Interviewer: The target is a transcriptional regulator: MRLTSGDEPQDQHGLDATVANVTDSNNRQPSGTAMKPETAAKKLGIYLPAAPEDFQNNAVTHAELRELQQNPPEWLARLRREGPHPRPVVAQKLGISISALKRAELDKPLTTAEIKELLADQPEWLGAERQKLAENRNAENAE

The starting binder is: MSKEEIEEIISYAFYEIDGPDEDYVNFLRKYLTEETLNSFFEFAKRNLPLDEDDTPEDVVEVLLILEFPMFDEFLEAFLNQ

In silico complex, binder last:
Amino acid sequence: MRLTSGDEPQDQHGLDATVANVTDSNNRQPSGTAMKPETAAKKLGIYLPAAPEDFQNNAVTHAELRELQQNPPEWLARLRREGPHPRPVVAQKLGISISALKRAELDKPLTTAEIKELLADQPEWLGAERQKLAENRNAENAE
Amino acid sequence: MSKEEIEEIISYAFYEIDGPDEDYVNFLRKYLTEETLNSFFEFAKRNLPLDEDDTPEDVVEVLLILEFPMFDEFLEAFLNQ
């Protein structure tokens, strides 16, 4: 049986980090091909604070973003399905504008369940805002 | 809106940690100029969960979150309107 000690040196003190070549780290490389986690979360359509800590704390390369998009891990699939969702996704799912969320003091992350509840027991302001947006789009289709 | 504000909005939408994705920024500059940017934002407001009260920053946020994977198609729709 290979119970090897080769995976991780047992002496993982800060010495390796302080002496190491700066081209290698435990975190993702900060290179010209990496983006901030905030940007990556937006491109994935997710609310960053609800993502795993490792995702929140590391730069994301373009290759990693592409892999996440094409083969979403369970945590990403769950966030996309259930939320909590970022404001643009909340607005899209409610059928209203970002400004309508601000007017209603709902410009905060909401889950899919919360959104469904609002649509099912639809307050008058939500119905009005949904009508406004729908009329806007009908007018633009005539052009 | 100034040229600098336009460049900042485009760079923000497609920012990379160590620098812009220059090829994509140059692609956007070809089509999103001072002459067309207001029309583009109005197109976005007509086609996304936005209204006339939304700021340019909100427009960019919505584009990035909702349209990023299909942005080329969105831009093409704008240009063919």
């Amino acid at each position: 049986m290979r119970l090897t000690s080769g995976d991780e040196p047992q002496d993982q003190h800060g010495l390796d980090a302080t002496v190491a070549n700066v081209t290698d780290s435990n975190n993702r490389q900060p290179s010209g091909t990496a983006m901030k986690p905030e940007t990556a979360a937006k491109k994935l359509g997710i609310y960053l604070p609800a993502a795993p800590e490792d995702f929140q704390n590391n730069a994301v390369t373009h290759a990693e973003l592409r892999e996440l998009q094409q083969n979403p891990p369970e945590w990403l699939a769950r966030l996309r399905r259930e939320g909590p969702h970022p404001r643009p996704v909340v607005a899209q799912k409610l059928g209203i504008s970002i400004s309508a969320l601000k007017r209603a003091e709902l410009d905060k992350p909401l889950t899919t369940a919360e959104i469904k509840e609002l649509l099912a027991d639809q307050p008058e302001w939500l119905g009005a805002e949904r009508q406004k947006l729908a009329e806007n789009r009908n007018a633009e289709n005539a052009e | 809106m100034s040229k600098e504000e336009i460049e900042e909005i485009i760079s923000y939408a497609f920012y990379e940690i160590d620098g812009p994705d220059e090829d994509y920024v140059n692609f956007l500059r070809k089509y999103l100029t001072e002459e067309t940017l207001n029309s583009f934002f109005e197109f976005a407001k007509r086609n996304l969960p936005l209204d006339e009260d939304d700021t340019p920053e909100d427009v960019v946020e919505v584009l990035l979150i909702l349209e990023f994977p299909m942005f080329d198609e969105f831009l093409e729709a704008f240009l063919n309107q």

Designer: Every structure we discuss, and every gain, loss or neutral effect, is a computational estimate rather than a measurement.

Interviewer: Should I expect D53L with V62S to boost binding?

Designer: No, expect a steep decline. The binder's loop residue Asp53 forms a salt bridge with the target's Arg103, and its Val62, in helix 4, rests against the target's Pro88 and Ile98. Leucine removes the charge and serine shrinks the nonpolar surface. The variant has no reliable pose, and either mutation could be responsible.

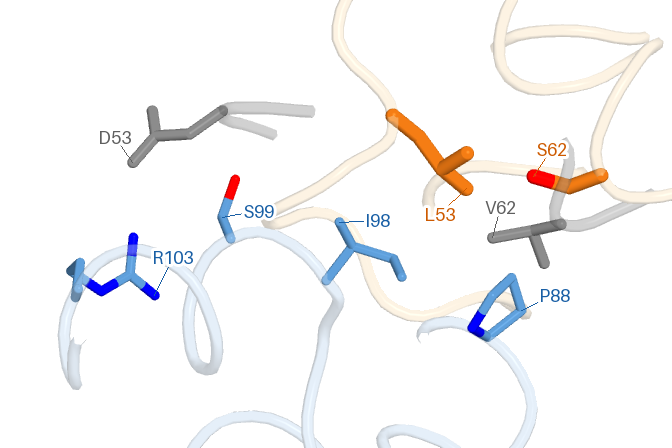
D53L and V62S near the target's Pro88, Ile98 and Arg103, with old side chains gray, new ones orange and target residues blue. The close-ups each come from a single predicted structure, whose polar contacts are dashed; only those that persist from model to model count as bonds in the text.

Interviewer: With D54S and D58E, is the binder predicted to hold on as well as before?

Designer: Yes, and even better, so both mutations carry forward. The pose shifts, and loop residue 54 gives up its hydrogen bonds to the target's Ser99. In helix 4, Glu58 keeps the salt bridges to the target's Arg87 and Lys102 and also leans on its Ile98. Glutamate's extra reach may help, though the two mutations come together.

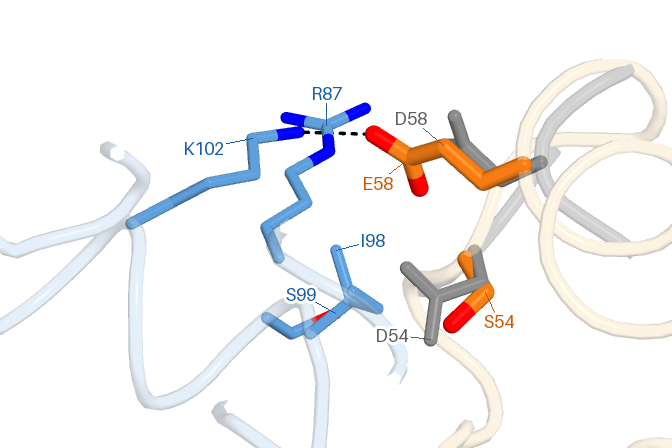
D54S and D58E with the target's Arg87, Ile98, Ser99 and Lys102.

Interviewer: Is the R29K, I65P variant predicted to bind more tightly than the best design so far?

Designer: No, far less tightly. Position 29, in helix 2, has no lasting contact either way. Ile65 sits against the target's Lys42, Pro86 and Pro88, whereas proline only grazes Lys42 and Lys43. The binder's Val62 and Leu66 also lose Pro88, perhaps because proline distorts helix 4.

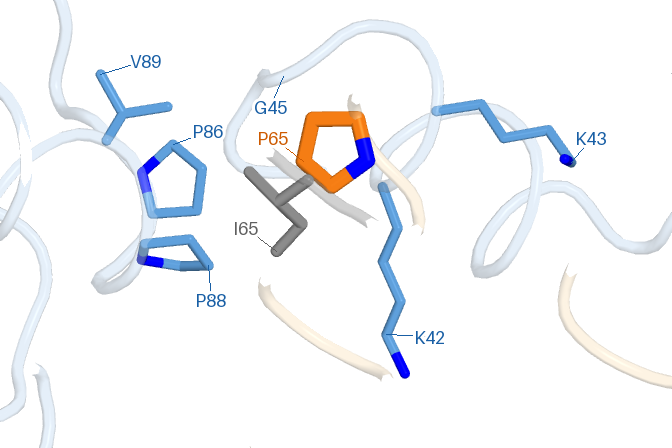
I65P near the target's Lys42, Pro86 and Pro88.

Interviewer: How does P49N with L50Q compare in predicted affinity?

Designer: It falls far short. The binder's loop residue Pro49 lies against the target's Ala91 and Gln92 and shares a backbone hydrogen bond with Ile98. Asn49 instead meets the target's Leu133 and Arg137, while Gln50 bonds to the Ile98 backbone. The pose shifts and the binder's Glu58 loses its bridge to Arg87. Proline's rigidity may be what positions this loop.

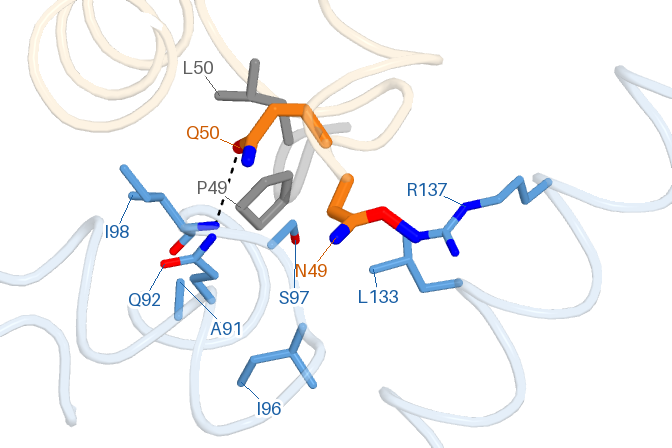
P49N and L50Q among the target's Ala91, Gln92, Ile98, Leu133 and Arg137.

Interviewer: Is E61Q with V62I likely to hurt the interaction?

Designer: Yes, it likely hurts a great deal, and no dependable pose emerges. Glu61, in helix 4, pairs with the target's Arg87 and touches Pro88. Glutamine cannot make that salt bridge, and isoleucine might crowd the space Val62 fills beside Pro88 and Ile98. I cannot separate those effects.

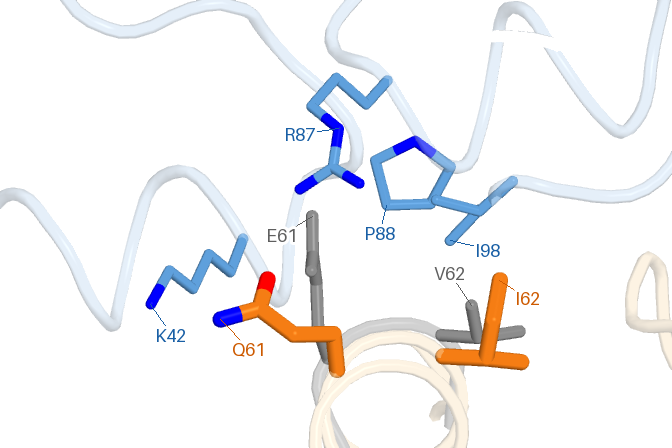
E61Q and V62I beside the target's Arg87, Pro88 and Ile98.

Interviewer: Thinking about L48I with L64I. Worth it?

Designer: Probably not; binding is predicted to fall sharply. The backbone of loop residue Leu48 hydrogen-bonds to the target's Arg137, and Leu64 in helix 4 touches its Lys42. Isoleucine branches nearer the backbone, which might strain either site, but without a trustworthy pose the contacts cannot explain the drop.

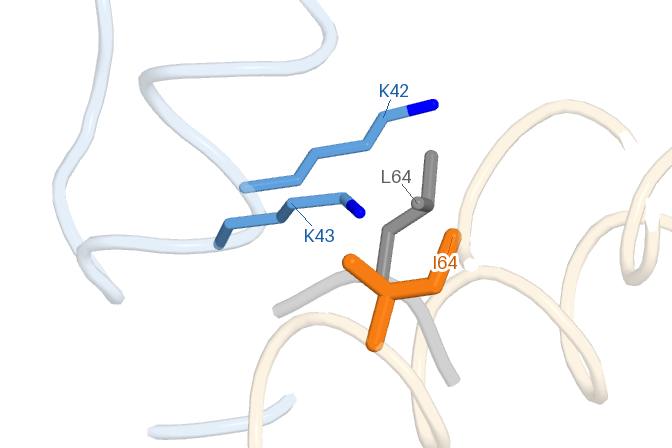
L64I next to the target's Lys42 and Lys43.

Interviewer: Should I expect a boost from L66Y with F68K?

Designer: No, expect a large decline. Loop residue Leu66 covers the target's Pro88, Val89 and Gln92, while tyrosine only brushes Gln92. In helix 5, Phe68 rests on the target's Lys43, but lysine finds no stable partner. A positive charge may be unwelcome on this basic surface. The shifted pose also breaks the bridge from the binder's Glu58 to Arg87.

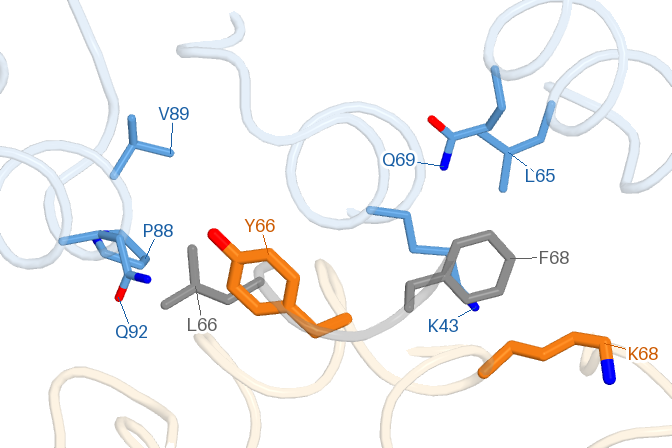
L66Y and F68K with the target's Lys43, Pro88, Val89 and Gln92.

Interviewer: Is the D51L, E61L variant expected to hold on as well as before?

Designer: No, much less well, with no convincing pose. The binder's loop residue Asp51 hydrogen-bonds to the target's Ser97 and Ser99 and pairs with Arg103. Leucine's side chain can do none of that, and at position 61 it also forfeits the bridge to Arg87.

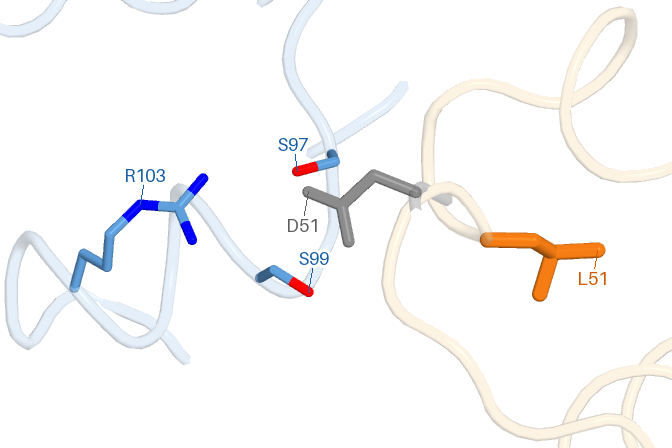
D51L beside the target's Ser97, Ser99 and Arg103.

Interviewer: Does R46E with I65T give tighter predicted binding than the best design so far?

Designer: No, it is predicted to bind less tightly. Arg46, in helix 3, lies against the target's Glu140, so glutamate there brings like charges together. The smaller, more polar Thr65 keeps the target's Pro88 but loses Lys42 and Pro86. Both could plausibly contribute.

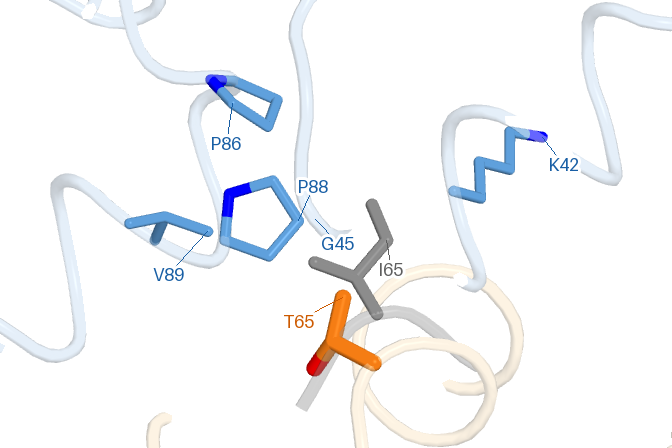
I65T near the target's Lys42, Pro86 and Pro88.

Interviewer: How does F27Y with E61Y compare in computed affinity?

Designer: It falls far short, and the placement is uncertain. Phe27, in helix 2, touches the target's Leu15, a nonpolar neighbor that may not suit an added hydroxyl. Tyrosine at 61 replaces the acid facing the target's Arg87 with a bulky ring. Neither can be singled out.

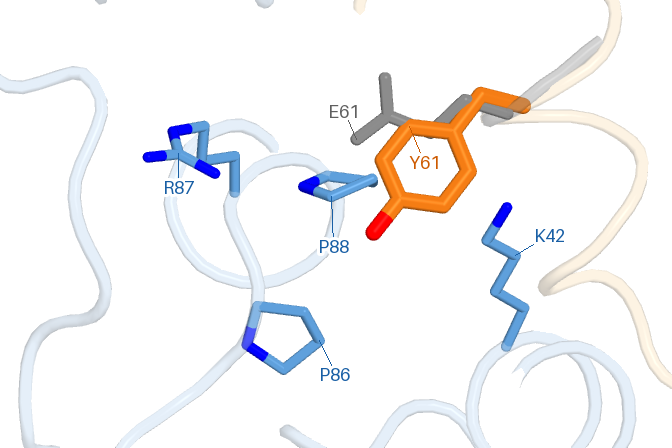
E61Y by the target's Lys42, Arg87 and Pro88.

Interviewer: Is G19L with L66V likely to hurt?

Designer: No, the interaction probably stays about the same, and neither mutation is kept. Leu19, in a loop, just grazes the target's Thr39, and Val66 loses leucine's contacts with Pro88, Val89 and Gln92. In the shifted pose, the binder's Asp18 gains contacts with the target's Met35 and Lys36, which may compensate. So Leu66 does not appear indispensable.

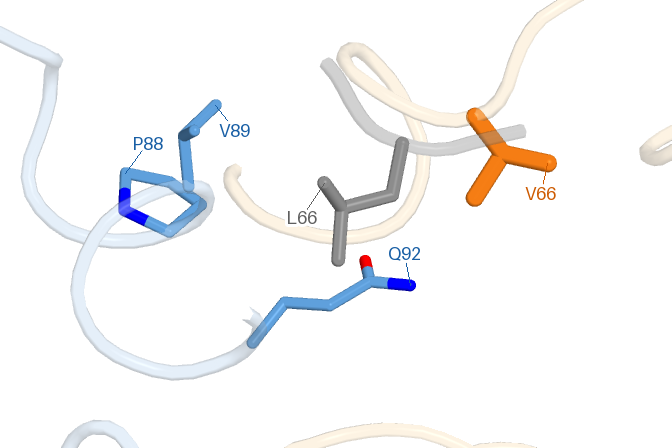
L66V with the target's Pro88, Val89 and Gln92.

Interviewer: What about P56D with F68E? Worth it?

Designer: Probably, yes. A large gain in binding is predicted, and this becomes the best design so far. The binder adopts a different pose, in which Glu68 forms a salt bridge with the target's Arg66 in place of phenylalanine's contact with Lys43. Position 56, in helix 4, has no persistent contact before or after. The bridge is an appealing explanation, but Asp56 could act indirectly.

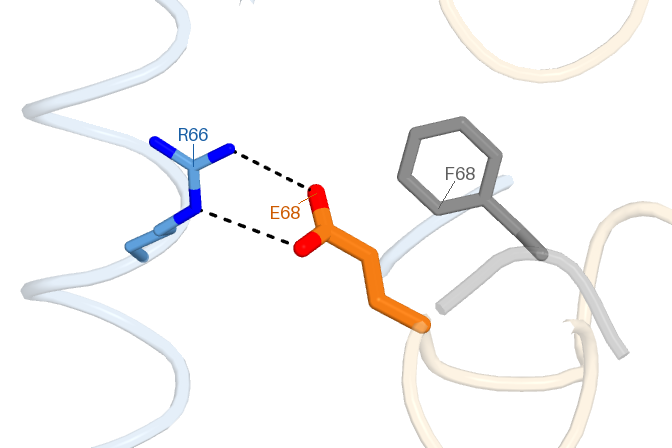
F68E and the target's Arg66.

Interviewer: Should I expect F14L with D53K to improve on that?

Designer: No, expect a large decline. Phe14, in helix 1, makes a backbone hydrogen bond to the target's Lys43, which disappears with leucine as the pose shifts. Lys53 loses the bridge to the target's Arg103, and its positive charge probably suits that neighborhood poorly. The binder's Tyr12 and Asp18 lose contacts too.

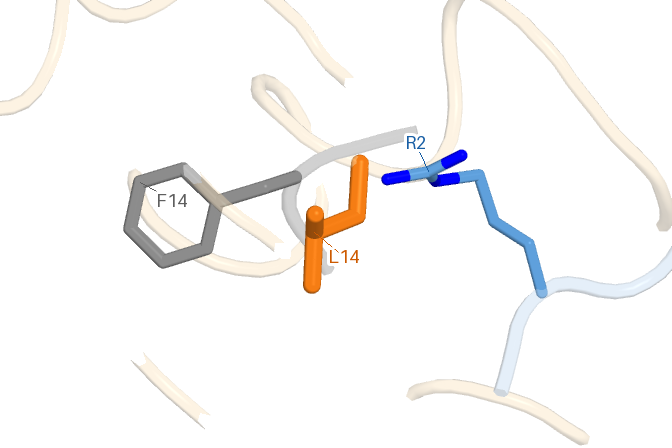
F14L with the target's Arg2.

Interviewer: With E16L and D53E, is it predicted to hold on as well?

Designer: Yes, about as well, so the best design so far stands. Position 16, in helix 1, only skims the target's His62 with either side chain. Glu53 preserves the bridge to the target's Arg103, suggesting that charge matters more than length there.

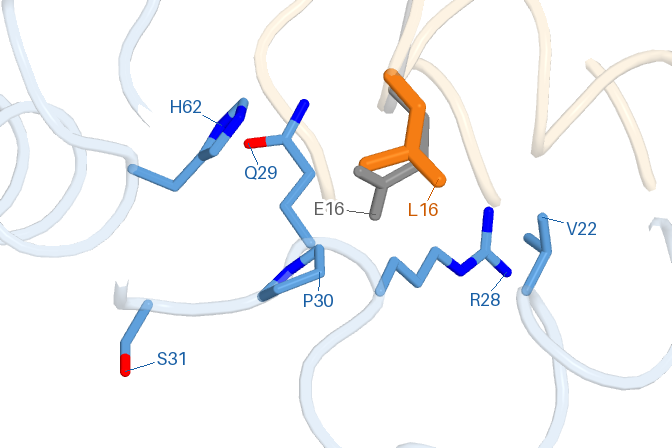
E16L near the target's Val22, Pro30 and His62.

Interviewer: Is the E16S, K45R variant predicted to bind more tightly?

Designer: No, about as tightly, and it is not kept. Ser16 has no lasting contact, and Arg45, in helix 3, loses the backbone hydrogen bond that Lys45 makes to the target's Asn136. The binder's Tyr12 and Phe27 also leave the target's Val19. These contacts seem to count for little here.

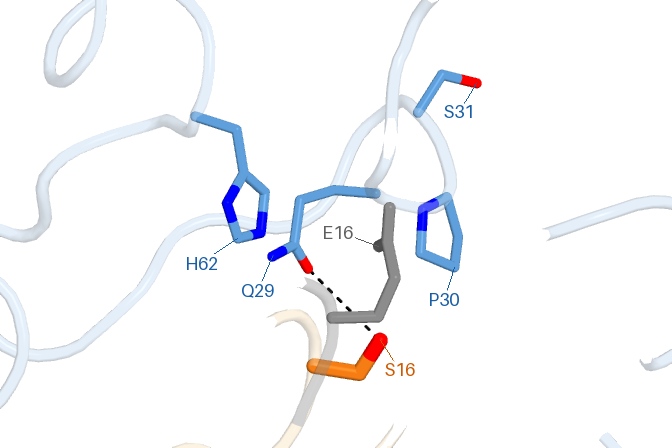
E16S near the target's Pro30 and His62.

Interviewer: How does E61L with E68Q compare in predicted affinity?

Designer: It matches the best design so far closely, without replacing it. The bridges to the target's Arg87 and Arg66 both go, but Leu61 settles against its Lys42 and Pro88, and Gln68 against Lys43. The binder's Val62 and Ile65 gain packing, which may offset the losses. Neither bridge looks essential in this background, so the earlier drops involving Glu61 may owe much to the accompanying mutations or the earlier pose.

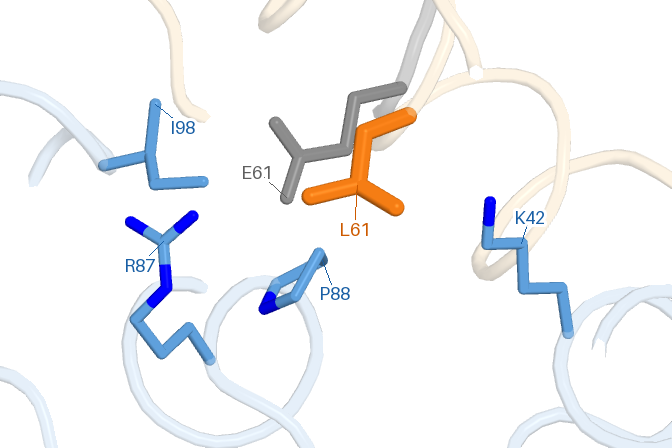
E61L among the target's Lys42, Arg87 and Pro88.

Interviewer: Which design is best overall?

Designer: The one carrying D54S, P56D, D58E and F68E, predicted to bind far better than the start, with a confidently modelled interface: MSKEEIEEIISYAFYEIDGPDEDYVNFLRKYLTEETLNSFFEFAKRNLPLDEDSTDEEVVEVLLILEEPMFDEFLEAFLNQ

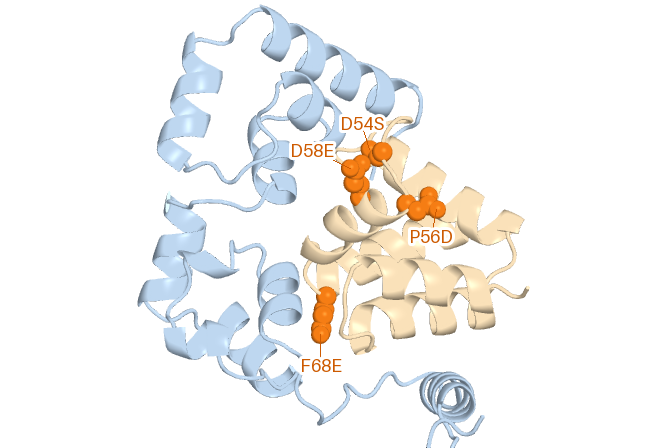
The final complex, with the target pale blue, the binder pale orange and side chains that differ from the start as orange spheres.

Interviewer: What does this target want from a binder?

Designer: The predictions favor acidic side chains facing its basic ones: binder Asp51 and an aspartate or glutamate at 53 toward Arg103, and Glu58 toward Arg87 and Lys102. Glu61 and Glu68 add bridges to Arg87 and Arg66, though packing can apparently stand in for them.

They also favor nonpolar contacts, with binder Pro49 against the target's Ala91 and Gln92, Val62 against Ile98, and Ile65 against Pro88 and Val89. Binder position 16 seems tolerant.

The predictions argue against leucine at binder position 51 or 53, lysine at 53 or 68, an acid at 46 opposite the target's Glu140, proline or threonine at 65, and reshaping the loop at 48 to 50. Because the mutations come in pairs, each single-position preference remains an inference.